An arginine stood amid the acidic residues of a helix near the start of the target, a Roadblock/LAMTOR2 domain-containing protein from unclassified Euryarchaeota. The site ran from that helix across neighboring strands to a glycine-rich loop, and the binder was an antibody Fv. All structures and binding effects here were model predictions, and experiments might show otherwise.

Target sequence: MDETLHRILNDLVAMPPVEGAMVLTSRGRILAACIPGGTDAKSLARECREVLDAGTETLAPDGSDLVRVDLRGTGGSTVVLRAGKDAILAVMTSTRTPESLSLELSRAAEAVRRAVR

Starting antibody: VH: QVQLVQSGAEVKETGESLNISCKVSGNSLTSYAISWVRQMPGNGLEWMGRIYLEDSHTNYRPSFQGHVTISADKSTSTAYLQWRSLKASDTAMYYCAREDPIKFVEVAYHSIFAIWGQGTMVTVSS VL: EIVMTQSPLTLPVTPGAPASISCRSSQSLLINDGNNQLDWYLQKPGQSPQLLIYLASNRYSGVPDRFSGSGSGTDFTLKISRVEAEDVGVYYCMQGWKPFDFGQGTRLEIK

Here is the predicted structure of the unmutated complex.
Amino acid sequence: MDETLHRILNDLVAMPPVEGAMVLTSRGRILAACIPGGTDAKSLARECREVLDAGTETLAPDGSDLVRVDLRGTGGSTVVLRAGKDAILAVMTSTRTPESLSLELSRAAEAVRRAVR
Amino acid sequence: QVQLVQSGAEVKETGESLNISCKVSGNSLTSYAISWVRQMPGNGLEWMGRIYLEDSHTNYRPSFQGHVTISADKSTSTAYLQWRSLKASDTAMYYCAREDPIKFVEVAYHSIFAIWGQGTMVTVSS
Amino acid sequence: EIVMTQSPLTLPVTPGAPASISCRSSQSLLINDGNNQLDWYLQKPGQSPQLLIYLASNRYSGVPDRFSGSGSGTDFTLKISRVEAEDVGVYYCMQGWKPFDFGQGTRLEIK
């Protein structure tokens, strides 16, 4: 599992707009990380889980499941994806996430879902 | 014990196709990646791209995207580097190297190239 | 891509003397608040590259302790405390953060 998660994150970081990535449990504990030094990874993980949970509650009345949340800031973006019921994939990018990256993010989230089960 | 054995030297003409190989022998993990590294005559090393043998997922240096194809045959533990139409500027030594992960903190890894093939010299005349 | 700049490009050394090779990256290689994604390789004449140092300062298995690496962020150094004849070759630094970029190489020569 650890080596599989590492491969998934390494592939993501290899893409030019991706500056970092991490895999969390559904409760926000870090399972794997590939992020720049100086980043407060635990605080970021907690915040990613909280945003995803809040968005999920927003969709509950409609019967929809939240798949992805994009957080766009002036210094870059963070994309948070549900990877099955047990995992979260968080990806940091330097710019707005391009459409071509979205396919790779979905593939990575599916790979994480299978690895974490 | 693990070795990467590359196919032999090639002498080709501009416009010909070429496929060179890198076979992993010995006890090997199926989750690793094989990278290709170019060394033009009198020059340094240049990473071209990699392939994960388990699922054939690939990454290319942008300057090589569309100019070469990296592929693998999982059943024979062999990676390939292919040109559809060779150019004189493709004259170089080509190495394969196995990308090995090293865990350095609880949840993070670093990739090293500890095992290299012997190299395949490709000469392309115009 | 991360630009990796080595200096000097050619390093003539008297046998037994120390040697020092510099590598600078265009971006910080300090990842996960732990280690720097910077490795050193040696290519001896007629041979494939071989790993010397990984994560800036760790000697790979079988590498003599006269080789040492240091540095952090964007500035890195490889040192050889006493150069031997078998150390002749081209030394490359490589960044491992966004897949891989090599420095241009430093040719170590015995004079």

Numbering ran sequentially along each chain rather than following an antibody scheme. Each trial was compared with the reference, the best design up to that point, which at first was the starting antibody.

## Trial 1: heavy-chain R50Y and Y109G

Heavy-chain Arg50 in CDR-H2 formed a salt bridge with target Asp11, while Tyr109 in CDR-H3 rested on target Asp2, Glu3 and His6. The predicted effect of R50Y with Y109G on binding was strongly unfavorable. The variant could not be placed reliably on the target. Losing either the charge pair or the broad aromatic surface might have been responsible.

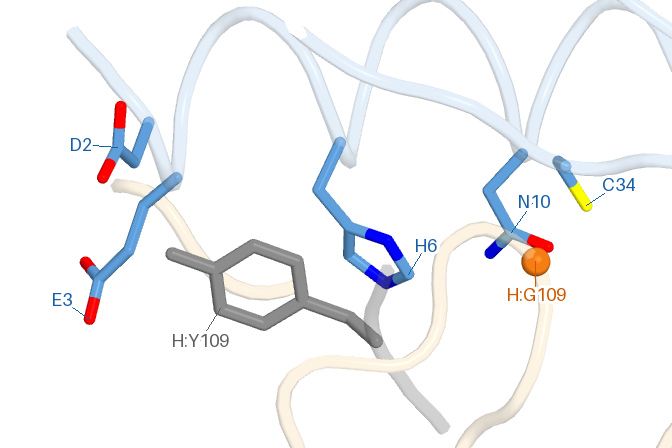
Heavy-chain Y109G is laid onto the earlier design's pose near target Asp2, Glu3 and His6, with the old side chain gray, the new one orange and target residues blue. Only one of the repeated predictions is pictured each time, with dashes for its possible hydrogen bonds; the text counts only contacts that most of the models share.

## Trial 2: light-chain D33A

Light-chain Asp33 in CDR-L1 lay against target Gly37 and hydrogen-bonded to the backbone of Gly38. After D33A, predicted affinity was about level with the reference, which was kept. Alanine only grazed Gly37. The lost hydrogen bond may have been worth little more than the aspartate's interactions with water.

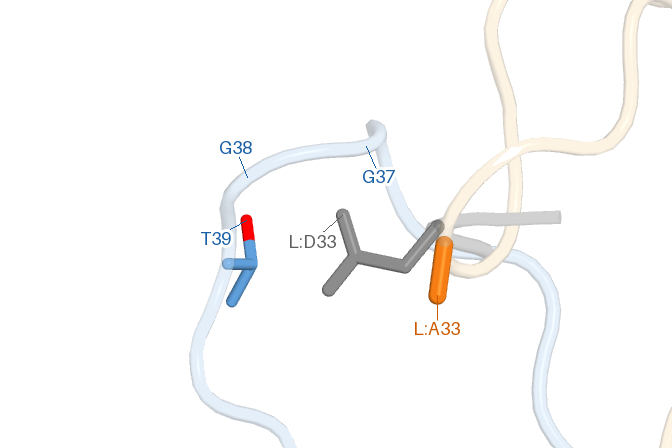
Light-chain D33A is shown beside target Gly37, Gly38 and Thr39.

## Trial 3: heavy-chain P101Y

Heavy-chain Pro101 in CDR-H3 just brushed target His6. The modelled consequence of P101Y was essentially preserved binding, and the substitution was not adopted. Tyrosine did pack against His6, but the added contact brought no evident benefit, perhaps because it was offset by losing proline's restraint on the loop.

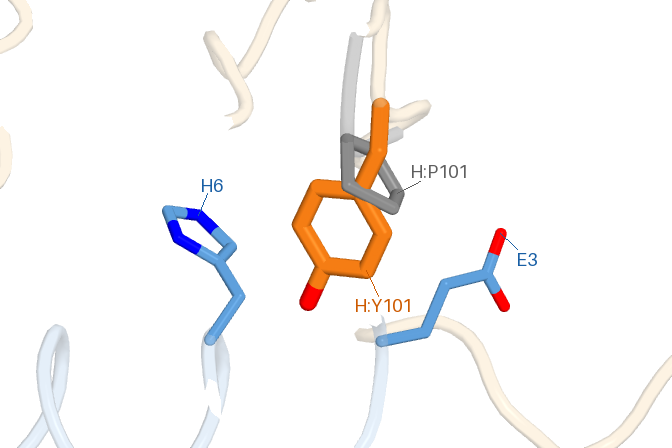
Heavy-chain P101Y is shown with target Glu3 and His6.

## Trial 4: heavy-chain Y109S

Y109S replaced the heavy-chain ring that covered target Asp2, Glu3 and His6. Its computed effect on binding was highly unfavorable, and no dependable pose emerged. Serine offered a hydroxyl but little of tyrosine's reach or surface, suggesting that this end of the helix needed a large side chain to lie against it.

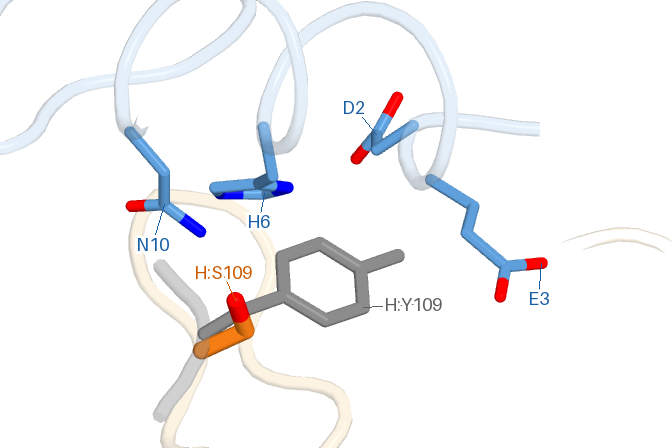
Heavy-chain Y109S is shown with target Asp2, Glu3, His6 and Asn10.

## Trial 5: heavy-chain Y52F

Heavy-chain Tyr52 in CDR-H2 packed against target Arg7 and hydrogen-bonded to Asn10. After Y52F, the binder showed a large loss in predicted affinity relative to the reference. Its placement became uncertain. Since phenylalanine lacks only the hydroxyl, that group appeared important, plausibly as a partner for the amide of target Asn10.

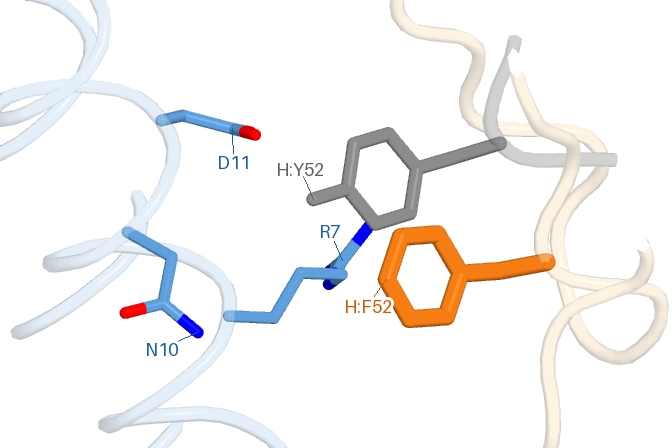
Heavy-chain Y52F is shown with target Arg7, Asn10 and Asp11.

## Trial 6: heavy-chain Y52L

Y52L put a branched aliphatic side chain where heavy-chain Tyr52 met target Arg7 and Asn10. The predicted consequence was greatly weakened binding, with no trustworthy pose. Leucine lacked both the hydroxyl and the flat ring that suits an arginine neighbor. Together with Y52F, this suggested that hydrophobic bulk alone was insufficient here.

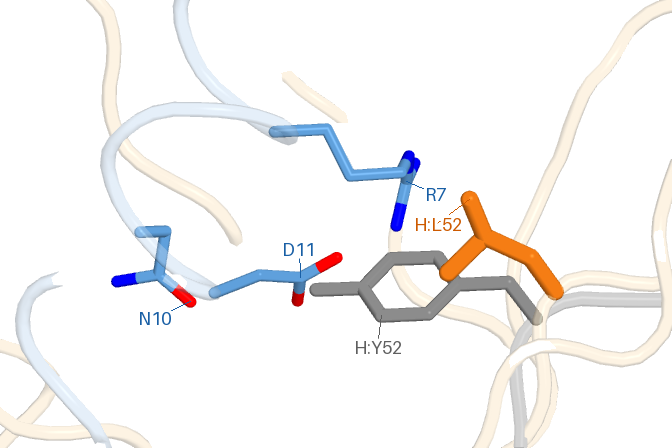
Heavy-chain Y52L is shown beside target Arg7, Asn10 and Asp11.

## Trial 7: heavy-chain R50Y and V107L

Heavy-chain Arg50 paired with target Asp11. Val107 in CDR-H3 sat against target Ile30, Leu31 and Ala32, and made a backbone-to-backbone hydrogen bond with Ala33. The modelled effect of R50Y with V107L on binding was severely unfavorable. The complex was too uncertain to read contacts from. Losing the positive charge was a plausible cause, though the longer leucine might also have disturbed the strand contact.

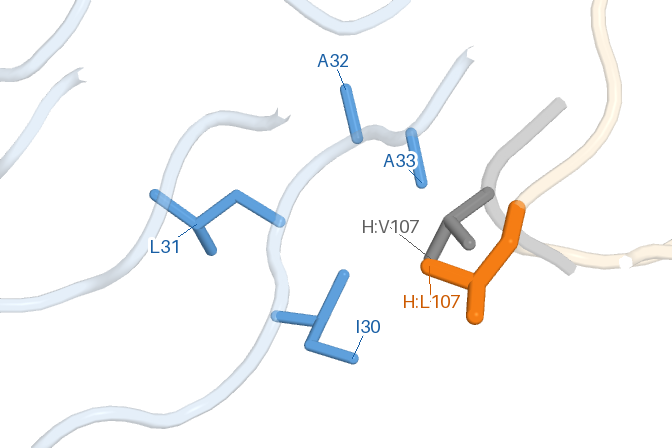
Heavy-chain V107L is shown against target Ile30, Leu31, Ala32 and Ala33.

## Trial 8: heavy-chain A108W and light-chain N32V

Heavy-chain Ala108 made only glancing contact with target Ala33. Light-chain Asn32 hydrogen-bonded to the backbone of target Ala33 and Ile35, and its own backbone also bonded to that of Ile35. After A108W and N32V, predicted affinity fell below the reference, and the binding geometry was unresolved. Valine could not reproduce the amide's hydrogen bonds and tryptophan may have been too large, but their effects could not be separated.

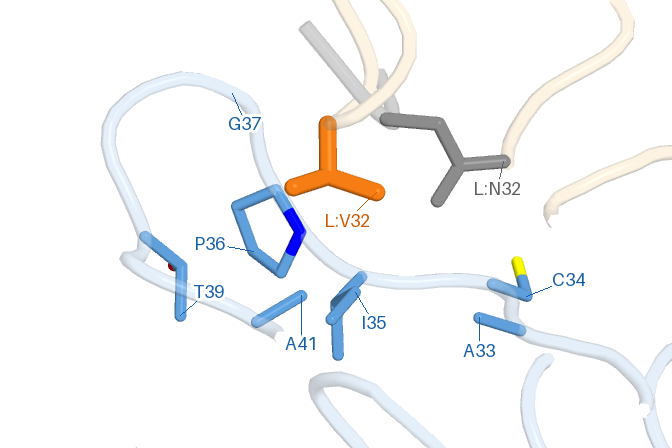
Light-chain N32V is shown near target Ala33, Cys34, Ile35, Pro36 and Gly37.

## Trial 9: heavy-chain D55A

Heavy-chain Asp55 in CDR-H2 formed a salt bridge with target Arg7. The computed consequence of D55A was weakened binding. No reliable pose was found. Alanine could not balance the arginine's charge, so the salt bridge probably contributed, in contrast to the dispensable aspartate contact in trial 2.

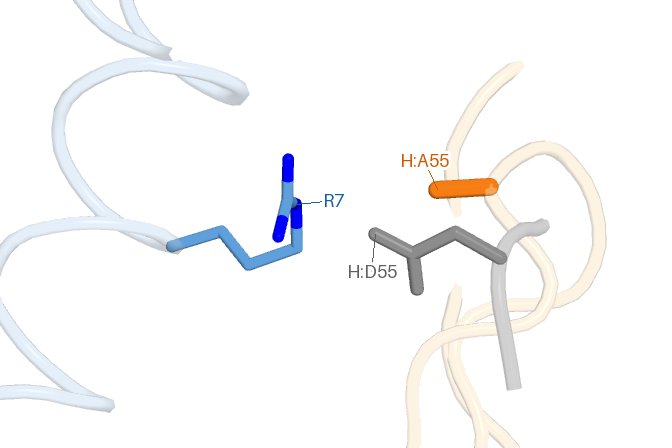
Heavy-chain D55A is shown with target Arg7.

## Trial 10: heavy-chain Y52L and K103N

Heavy-chain Tyr52 engaged target Arg7 and Asn10, and Lys103 in CDR-H3 made a salt bridge with target Asp2. The predicted effect of Y52L with K103N on binding was strongly unfavorable, leaving no credible placement. Y52L had caused a large loss by itself, so the result said little about the lysine's charge.

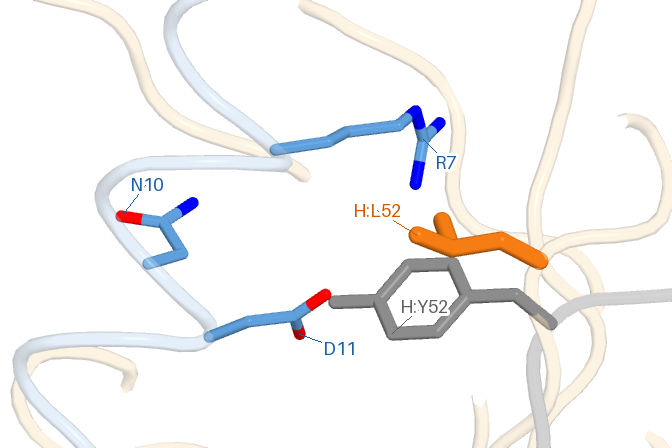
Heavy-chain Y52L is shown near target Arg7, Asn10 and Asp11.

## Trial 11: heavy-chain V107P and Y109R

Heavy-chain Val107 lay along target Ile30 to Ala33, and Tyr109 covered target Asp2, Glu3 and His6. After V107P and Y109R, the binder lost predicted affinity relative to the reference. Its position on the target was unclear. Proline has no backbone NH and may have disrupted pairing with the strand, while arginine, though opposite in charge to the nearby acids, lacked the aromatic ring. Either could have accounted for the loss.

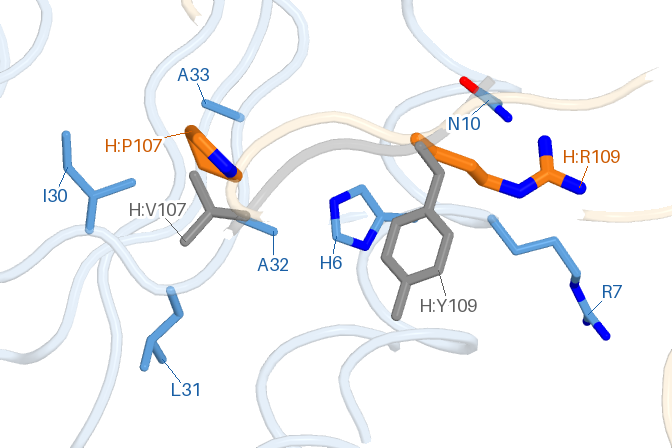
Heavy-chain Y109R and V107P are shown with target His6, Arg7, Asn10 and Ile30 to Ala33.

## Trial 12: heavy-chain R50G and A108L

Heavy-chain Arg50 was salt-bridged to target Asp11, and Ala108 skimmed target Ala33. The modelled consequence of R50G with A108L was much weaker binding, without a settled pose. Every variant lacking Arg50 had suffered a large loss, which pointed toward that charge pair. Each also carried another substitution, however, and here leucine might have crowded the strand.

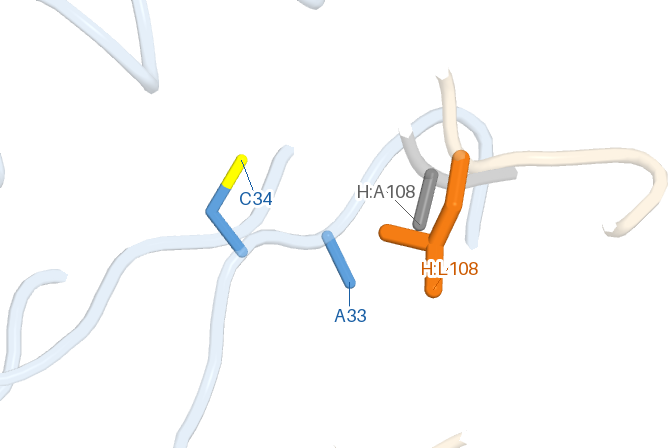
Heavy-chain A108L is shown beside target Ala33 and Cys34.

## Trial 13: light-chain P99F

Light-chain Pro99 in CDR-L3 rested on target Ala14. The predicted effect of P99F on binding was favorable, and this variant became the reference.

Phenylalanine also packed on Ala14, while the heavy-chain contacts shifted. Arg50 gained a hydrogen bond to target Asn10, Asn59 gained one to target Asp11, and His57 settled against target Arg7. Heavy-chain Lys103 lost its salt bridge to target Asp2, and Val107 lost contact with target Leu31 and Ala32. The larger ring may have covered the alanine better and seated CDR-H2 more closely on the helix.

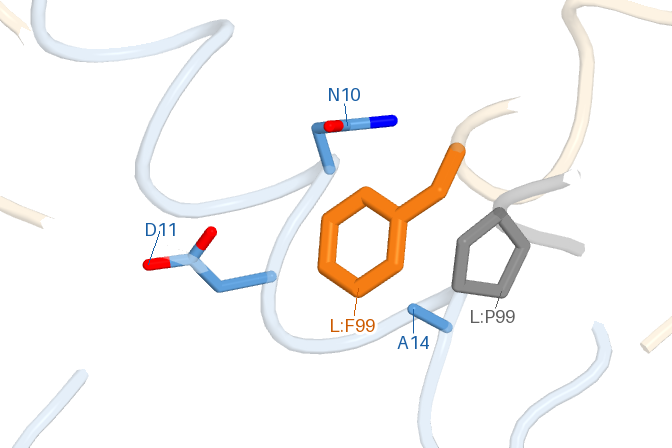
Light-chain P99F is shown with target Asn10, Asp11 and Ala14.

## Trial 14: light-chain Q37L

Light-chain Gln37 in CDR-L1 had no persistent contact with the target. After Q37L, the binder gained predicted affinity over the reference and replaced it, carrying P99F along. Leucine made no steady target contact either, although heavy-chain Val107 regained target Leu31 and light-chain Lys98 hydrogen-bonded to the backbone of target Met15. An indirect effect on loop support was possible, but no direct contact explained the gain.

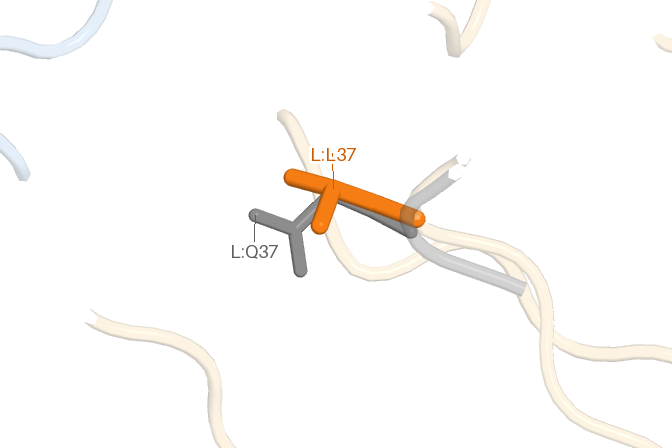
Light-chain Q37L is shown with no target residue close enough to be drawn.

## Trial 15: light-chain W97R

In the reference, light-chain Trp97 in CDR-L3 packed against target Val13, Cys34, Ile35 and Pro36. The computed consequence of W97R was weakened binding, so tryptophan stayed. Arginine hydrogen-bonded to the backbone of target Glu19 but gave up that packing. A flexible, charged side chain was probably a poor exchange for a broad indole on this nonpolar patch.

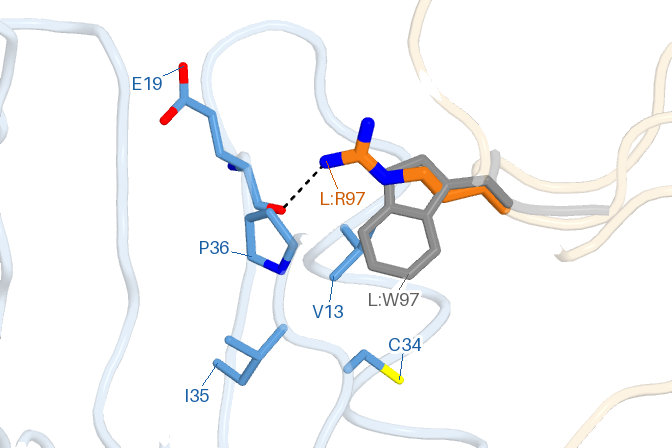
Light-chain W97R is shown with target Val13, Glu19, Cys34, Ile35 and Pro36.

## Trial 16: heavy-chain S111W and light-chain I31V

Heavy-chain Ser111 in CDR-H3 had no lasting target contact, and light-chain Ile31 in CDR-L1 lightly touched target Ile35, Pro36 and Gly37. The predicted effect of S111W with I31V on binding was favorable, and both entered the reference. Tryptophan made no steady target contact, and valine kept the same faint ones. The contacts did not explain the gain, and neither substitution could be credited alone.

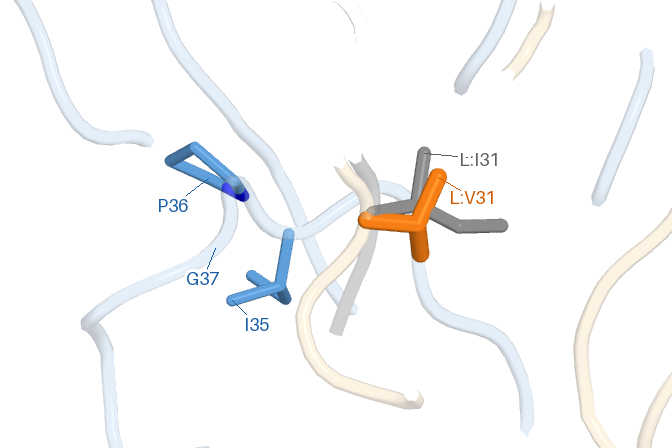
Light-chain I31V is shown beside target Ile35, Pro36 and Gly37.

## The resulting design

The best design combined light-chain I31V, Q37L and P99F with heavy-chain S111W. Its predicted binding was far better than that of the starting antibody, and its interface was modelled with confidence.

Final antibody: VH: QVQLVQSGAEVKETGESLNISCKVSGNSLTSYAISWVRQMPGNGLEWMGRIYLEDSHTNYRPSFQGHVTISADKSTSTAYLQWRSLKASDTAMYYCAREDPIKFVEVAYHWIFAIWGQGTMVTVSS VL: EIVMTQSPLTLPVTPGAPASISCRSSQSLLVNDGNNLLDWYLQKPGQSPQLLIYLASNRYSGVPDRFSGSGSGTDFTLKISRVEAEDVGVYYCMQGWKFFDFGQGTRLEIK

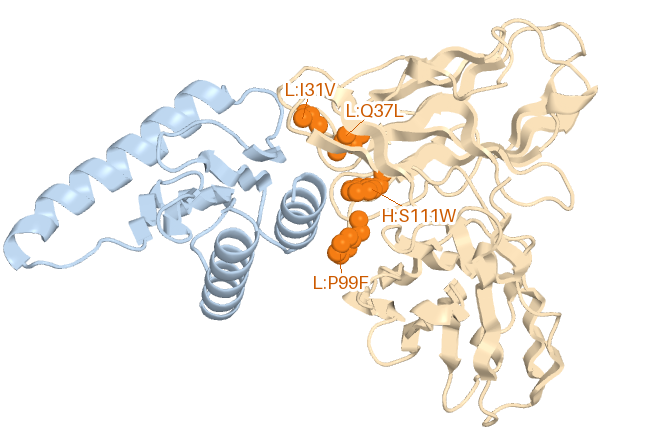
The whole final complex is shown with the target pale blue, the binder pale orange and the side chains that differ from the start as orange spheres.

## What the target wanted

Along the target's helix, the predictions favored complementary charges and tyrosines. Single substitutions supported heavy-chain Asp55 opposite target Arg7, Tyr109 over target Asp2, Glu3 and His6, and Tyr52 beside target Arg7. The hydroxyl of Tyr52 appeared important, although its hydrogen bond to target Asn10 was not seen in the final model. Heavy-chain Arg50 opposite target Asp11 also looked worth keeping, on the less direct evidence of paired substitutions.

Beyond the helix's polar face, the predictions favored aromatic cover: light-chain Trp97 on target Val13 and Cys34 to Pro36, and Phe99 on target Ala14. The final model also retained backbone pairing between heavy-chain Val107 and target Ala33, light-chain Asn32 and target Ile35, and light-chain Leu30 and target Gly37, though none was tested in isolation. Light-chain position 33 and heavy-chain position 101 tolerated the changes tried, and gains could come from positions with little or no target contact.

The predictions argued against replacing heavy-chain Tyr52 with a purely nonpolar residue, shrinking heavy-chain Tyr109, removing the charges facing target Arg7 and probably Asp11, or trading light-chain Trp97 for a charged side chain.